Mutating a minibinder against a flavin reductase-like protein

The starting design is a 75-residue minibinder that rests its first and third helices against the target, a flavin reductase-like domain-containing protein from Pseudomonadota.

Target sequence: MFAMMKELPLSKVYQFIEPGPVVLLTTQVPGTKPNVMTMSWLMMLEFEPPLIACVVAEGNYSFAALQKQHKCVIAVPPANLAKIVTDIGNCTGGDTDKFGSFDLTPLPASQVEAPLIGEAIVNLECRVKDSQMVKAYNLFVLECVKAWETPKLKDAPMLHHHGYGHFSVDGERIHIKSKMR

Starting design: MKKLSKKHREIEKRLAKHFKRKFLLGNNIDPSEVKNFEDLEKYLKEKDTGFSKRLLKFLKKMVKFRPELKEELFS

Backbone model:
């Protein structure tokens, strides 16, 4: 059984994107099976409200889904899913059942018509807030409107992609008392 | 081609700086060895990864439209 999720305050979303992990982006066009893609081209733009810039190539199935539905989930996988993350990144869009093929657990989201991933450290339910840079750069500005964390995975290391399946994994976590966000 | 707003041009610049830093750190390249756009372009071409190709494409498009960014990314 996958771990139970609890609501993550939106003010804490940046803590999971600022480190620069590779993520999984889910979409679902109504009447179709959900889709998932590996995405590493993203950046936290604003902490409150939490805004995330991401680049989705025009040839990805997810590009058309974002243009049509304006909704998605960003899921941050733990590092032990590196094989799955890589295999998803090597798939072409339009596959019928990526969740079943990669043994991922789709869960219903509360605010968007795209699934959460049960195996993720966090799931960020997002809406497209600004698409004016899509034509120039395939760049969507997303607003996270609801977020979930998996308590069992709270200290799980994240995965960082360097190209061609070369990854680094989070090292030791340390704490120095600070008022900085 | 429509000109991006001031807000969007700032996002463009932030993304360029962010992915430049990610590329350099991810490849153990000392930032002090990359003093200008031509230095960065050399490393991007040398590493020749999916990430480096996407970054080079993004930067060339950005600089073509806004040549002043060639220097601003290294200030």
């Amino acid at each position: 059984m996958f771990a139970m999720m609890k609501e993550l305050p939106l003010s804490k979303v940046y803590q999971f994107i600022e480190p620069g992990p590779v993520v999984l982006l889910t979409t679902q066009v109504p009447g179709t099976k959900p889709n998932v893609m590996t995405m590493s081209w993203l950046m936290m733009l604003e902490f409150e409200p939490p805004l995330i810039a991401c680049v989705v190539a025009e040839g990805n199935y997810s590009f058309a889904a974002l243009q049509k539905q304006h909704k998605c989930v960003i899921a941050v996988p733990p590092a032990n899913l590196a094989k799955i993350v890589t295999d998803i990144g090597n798939c072409t869009g339009g596959d019928t059942d990526k969740f079943g093929s990669f043994d991922l657990t789709p869960l219903p989201a509360s605010q968007v018509e795209a699934p959460l991933i049960g195996e993720a450290i966090v799931n960020l339910e997002c809406r497209v807030k600004d698409s004016q840079m899509v034509k120039a750069y395939n760049l969507f500005v997303l607003e996270c409107v609801k977020a979930w964390e998996t308590p069992k995975l709270k200290d799980a290391p994240m995965l960082h992609h360097h190209g061609y399946g070369h990854f680094s994994v989070d090292g030791e976590r340390i704490h120095i008392k600070s008022k900085m966000r | 081609m429509k000109k991006l707003s001031k807000k969007h041009r700032e996002i463009e610049k932030r993304l360029a700086k962010h992915f430049k830093r990610k590329f350099l750190l991810g490849n153990n390249i000392d930032p002090s060895e990359v003093k200008n756009f031509e230095d960065l372009e050399k490393y991007l071409k040398e590493k020749d990864t999916g990430f480096s190709k996407r970054l080079l494409k993004f930067l060339k498009k950005m600089v073509k439209f806004r040549p002043e960014l060639k220097e601003e990314l290294f200030s």

Helix 1 lies across target strand residues including Met43, Leu45 and Leu139, while helix 3 meets the target's Trp41 and Tyr137. All structures and outcomes here are computed, not measured. Each round is compared with the parent sequence, the best design so far.

Q: In the model, does Arg66Ser tighten or loosen the complex?

A: Neither; the modelled complex is about as tight. Neither side chain makes steady target contact from this binder loop, which probably explains the indifference. Arg66 stays.

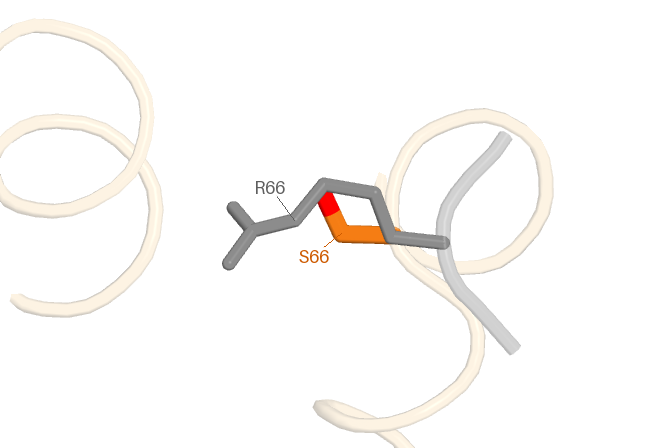
Arg66Ser, with no target residue near enough to draw; close-ups show old side chains gray, new ones orange and target residues blue. Throughout, dashed lines are the polar contacts of just the one model drawn; some don't hold up in repeat predictions, and the text doesn't count them.

Q: Can Leu4Asn be regarded as beneficial for target engagement?

A: No, it is predicted to be inconsequential. This binder loop position trades nonpolar contact with the target's Met133 for a hydrogen bond to neighbouring Gln132, perhaps an even exchange. Leu4 stays.

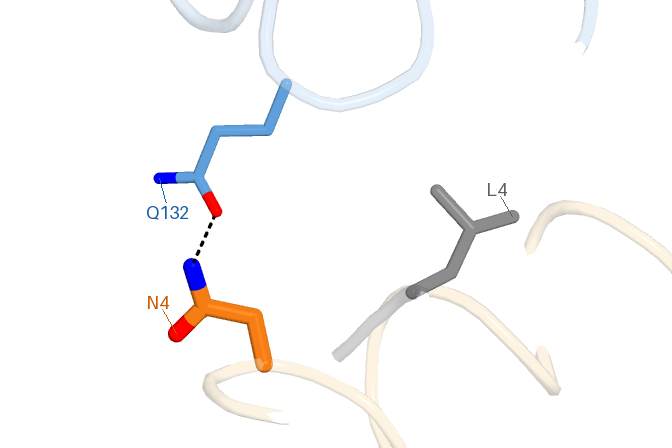
Leu4Asn beside target Gln132, with the old binder laid onto the new pose.

Q: Does Leu4Phe leave predicted binding better or worse?

A: Better. Phenylalanine keeps leucine's contact with target Met133 and also reaches Ala136 and Tyr137. The broad ring probably covers more of this largely nonpolar patch. Phe4 joins the parent sequence.

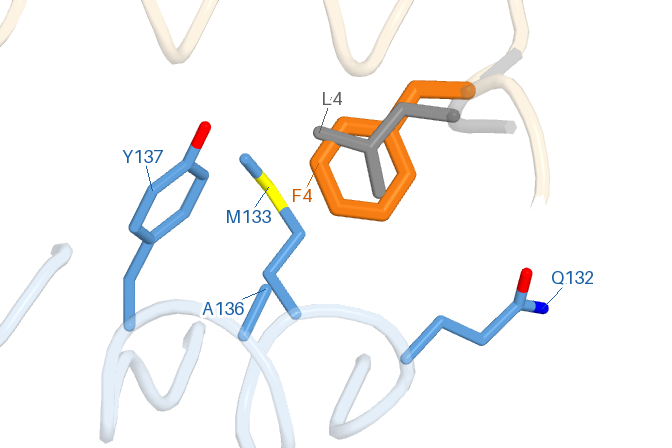
Leu4Phe with target Gln132, Met133, Ala136 and Tyr137.

Q: Does Phe19Tyr tighten or loosen the modelled complex?

A: It loosens it. This helix 1 ring still touches target Trp41, and now also contacts Leu42 and hydrogen-bonds to its backbone. The added contacts do not explain the loss, though burying a hydroxyl can carry a cost. Phe19 stays.

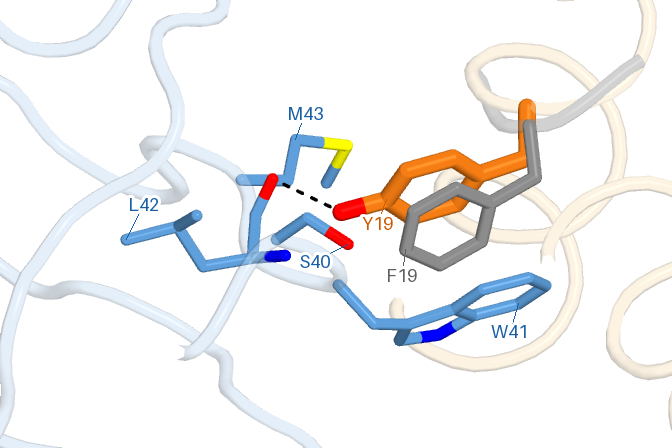
Phe19Tyr with target Ser40, Trp41, Leu42 and Met43.

Q: Is Phe4Ile expected to benefit engagement?

A: No, it is predicted to be detrimental. Phenylalanine's contacts with target Met133, Ala136 and Tyr137 vanish, and isoleucine finds no steady replacement. Shape and reach seem to matter beyond hydrophobicity alone. Phe4 stays.

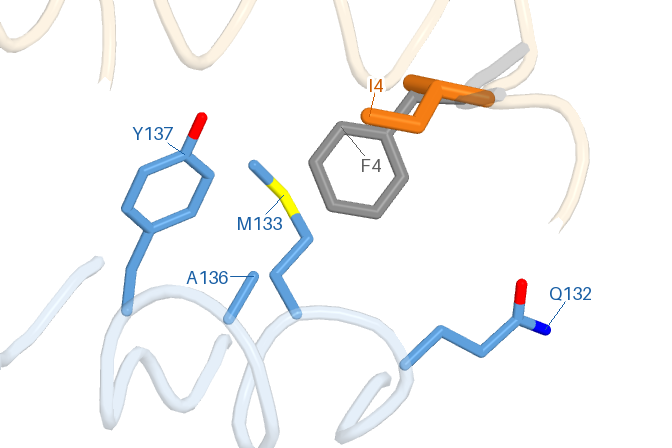
Phe4Ile with target Gln132, Met133, Ala136 and Tyr137.

Q: Do Phe19Leu and Phe65Tyr together leave predicted binding better or worse?

A: Better. Leu19 preserves the contact with target Trp41. On helix 3, Phe65 only grazed target Tyr137, whereas Tyr65 rests against both it and Ala136. The binder's Gly26 backbone also gains a hydrogen bond to target His162. Either mutation could be responsible, and both are carried forward.

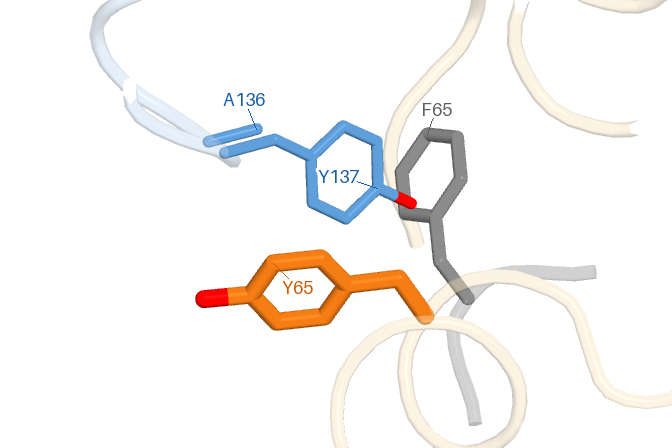
Phe65Tyr with target Ala136 and Tyr137.

Q: In the model, does Phe51Glu tighten or loosen the complex?

A: It tightens it. Phe51, on helix 3, lay against target Trp41 and His162. Glutamate still touches Trp41 and adds a hydrogen bond to it, although the binder's contacts with His162 from positions 51 and 26 are lost. A polar partner may suit this tryptophan's ring NH. Glu51 is kept.

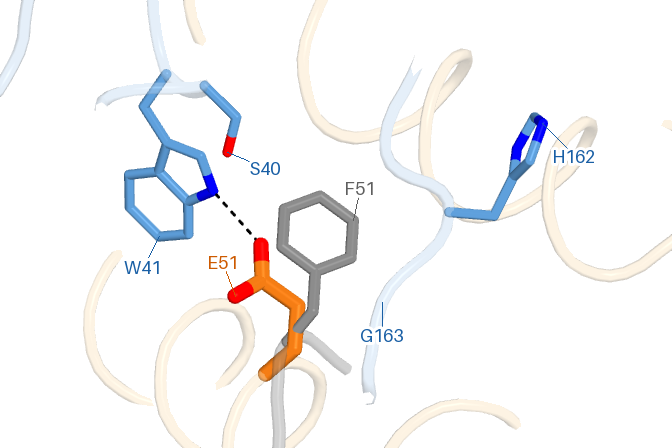
Phe51Glu with target Ser40, Trp41, His162 and Gly163.

Q: Can Leu19Phe with Lys61Ser be regarded as beneficial?

A: No, the pair is predicted to be strongly detrimental. Phe19 adds target Val55 to its Trp41 contact, but binder His18 loses its hydrogen bond to the target's Leu42 backbone. On helix 3, Ser61 touches target Tyr137 but lacks lysine's hydrogen bond to the Ala136 backbone. Those lost bonds may matter, though blame cannot be divided. Neither mutation is kept.

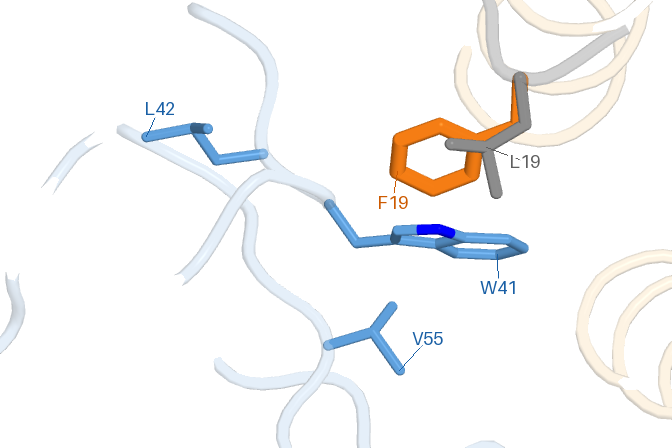
Leu19Phe with target Trp41, Leu42 and Val55.

Q: Does Leu15Ser leave predicted binding better or worse?

A: Far worse. Leu15, on helix 1, sat against target Met43 and Leu139; with serine, the model cannot place the binder reliably. A small polar side chain probably leaves this hydrophobic site unfilled. Leu15 stays.

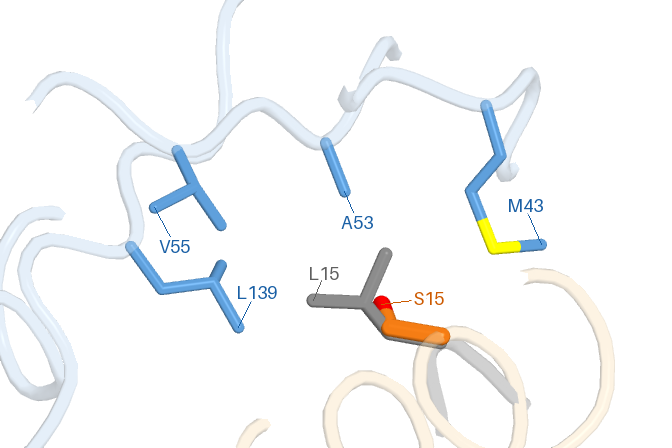
Leu15Ser laid onto the earlier pose, with target Met43, Ala53, Val55 and Leu139.

Q: Does Phe58Leu tighten or loosen the modelled complex?

A: Neither, to any clear degree. Of the ring's target partners Trp41, Val55 and Tyr137, leucine retains only Tyr137. Nearby on helix 3, Lys61 gains contact with target Ala136 and Tyr137, which may compensate. Phe58 stays.

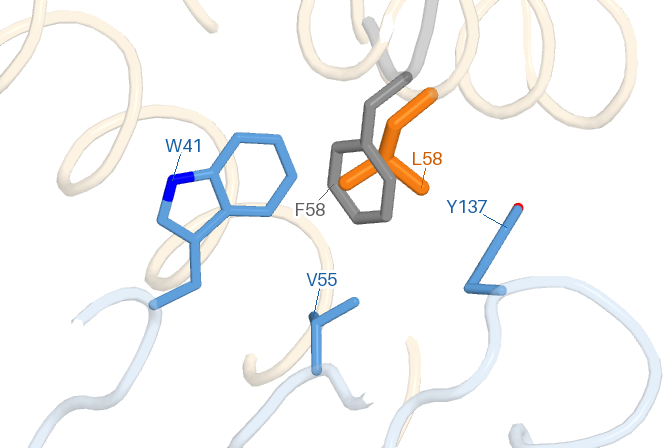
Phe58Leu with target Trp41, Val55 and Tyr137.

Q: Is Ile11Arg with Leu19Phe expected to benefit engagement?

A: No, the predicted effect is strongly detrimental, leaving no reliable placement. In the parent sequence, Ile11 of helix 1 nestles among target Leu45, Met133 and Leu139, and Leu19 touches Trp41. A charge would plausibly suit the Ile11 site poorly, but Phe19 also appears in the earlier large loss and may contribute. Neither is kept.

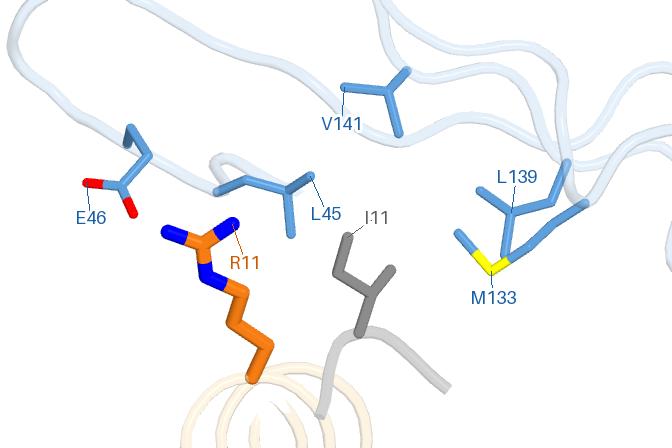
Ile11Arg laid onto the earlier pose, with target Leu45, Glu46, Met133, Leu139 and Val141.

Q: Do Glu12Ile and Tyr65Val leave predicted binding better or worse?

A: Neither; it looks about equal. On helix 1, Ile12 gives up glutamate's hydrogen bond to target Tyr137 but still touches that ring and adds Met133. Val65 keeps target Tyr137 and loses Ala136. Gains and losses may cancel, and the parent sequence stands.

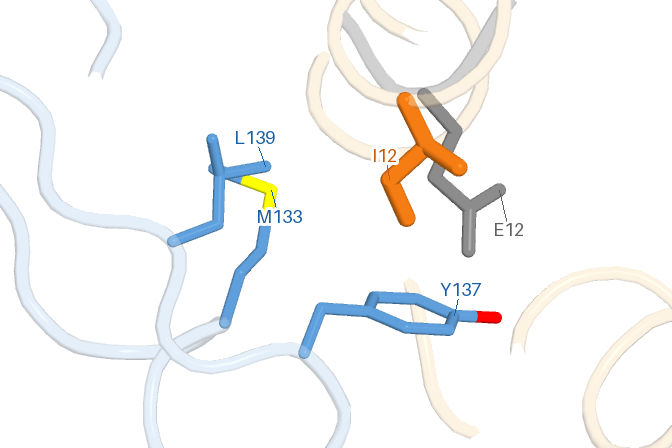
Glu12Ile with target Met133, Tyr137 and Leu139.

Q: In the model, does Gly26Ser tighten or loosen the complex?

A: Neither. Gly26, on helix 1, only brushes target His162, while serine sits against it and hydrogen-bonds through its own backbone. This apparently peripheral contact seems to add little. Gly26 stays.

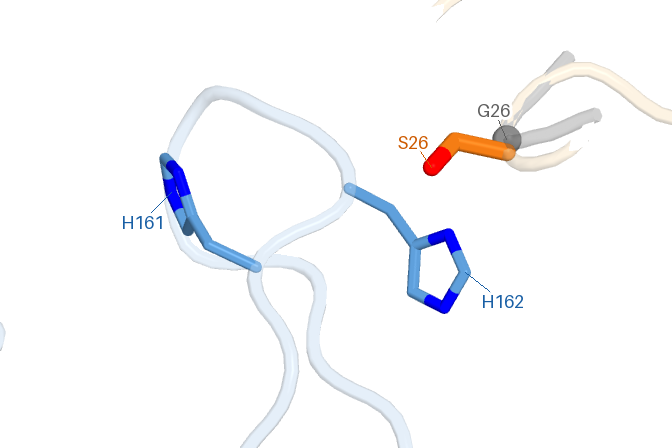
Gly26Ser with target His161 and His162.

Q: Can Leu55Met with Lys61Ile be regarded as beneficial?

A: No, it is predicted to be strongly detrimental. Binder Met55, on helix 3, touches target Trp41 as leucine did. Ile61 meets target Tyr137 but cannot reproduce lysine's hydrogen bond to the Ala136 backbone, and binder Lys22 loses its bond to the target's Ser40 backbone. The echo of Lys61Ser suggests that lysine matters, though neither replacement comes alone. Both mutations are dropped.

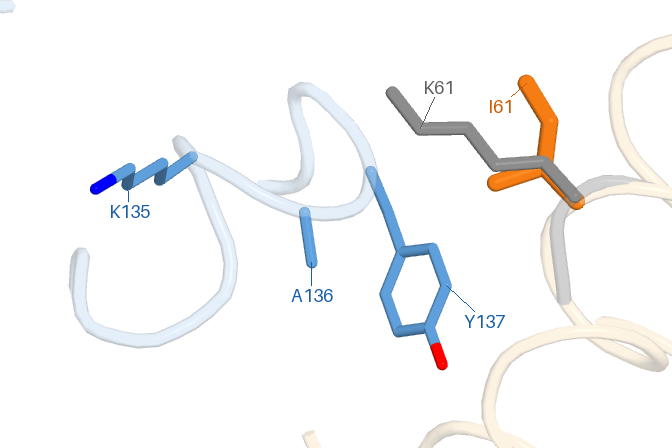
Lys61Ile with target Lys135, Ala136 and Tyr137.

Q: Do Leu15Phe and Phe58Met leave predicted binding better or worse?

A: Better. Phe15 keeps leucine's target partners, Met43 and Leu139, and extends to Trp41, Leu42, Ala53, Cys54 and Val55. Met58 retains target Trp41 and Tyr137 but yields Val55. The larger ring may fill the hydrophobic site while flexible methionine makes room, though their effects are not separated. Binder Glu51 loses its hydrogen bond to target Trp41, so that bond seems dispensable here. Both mutations are kept.

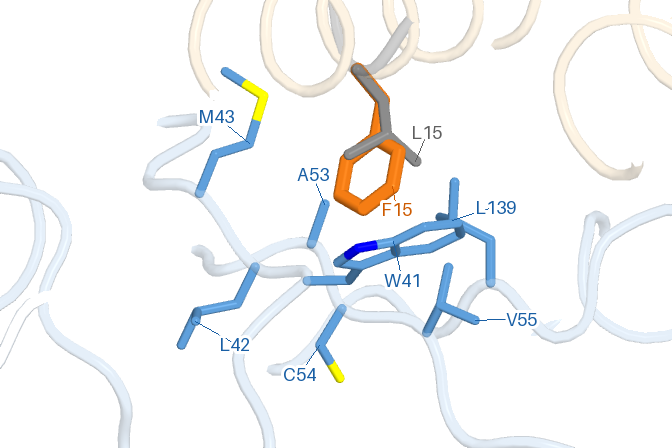
Leu15Phe with target Trp41, Leu42, Met43, Ala53, Cys54, Val55 and Leu139.

The best design overall carries Leu4Phe, Leu15Phe, Phe19Leu, Phe51Glu, Phe58Met and Phe65Tyr. It is predicted to bind far better than the starting design, with a confidently modelled interface.

Final design: MKKFSKKHREIEKRFAKHLKRKFLLGNNIDPSEVKNFEDLEKYLKEKDTGESKRLLKMLKKMVKYRPELKEELFS

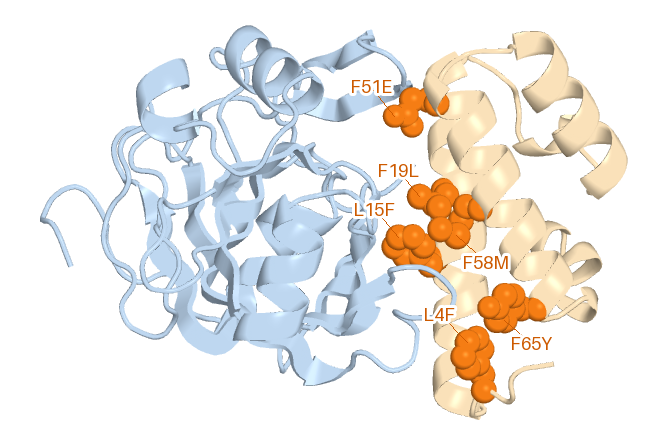
The final complex, with the target pale blue, the binder pale orange and side chains that differ from the start as orange spheres.

For this target, the predictions favor hydrophobic coverage of the strands: a large nonpolar residue at binder position 15, isoleucine at 11, and leucines at 19 and 55 against the target's Trp41. They favor phenylalanine at binder position 4, beside target Met133 and Tyr137, and glutamate over phenylalanine at 51, which ends up against target His161 and Gly163. Position 58 accepts several nonpolar side chains.

The favored design also retains hydrogen bonds from binder His8 and Glu12 to target Asp130 and Tyr137, and from binder Arg14, His18 and Lys61 to the target backbone. Binder positions 26 and 66 appear to offer little.

The predictions argue against serine at binder position 15, isoleucine at 4 and tyrosine at 19. On the weaker evidence of paired mutations, they also discourage placing a charge at 11, restoring Phe19 or replacing Lys61.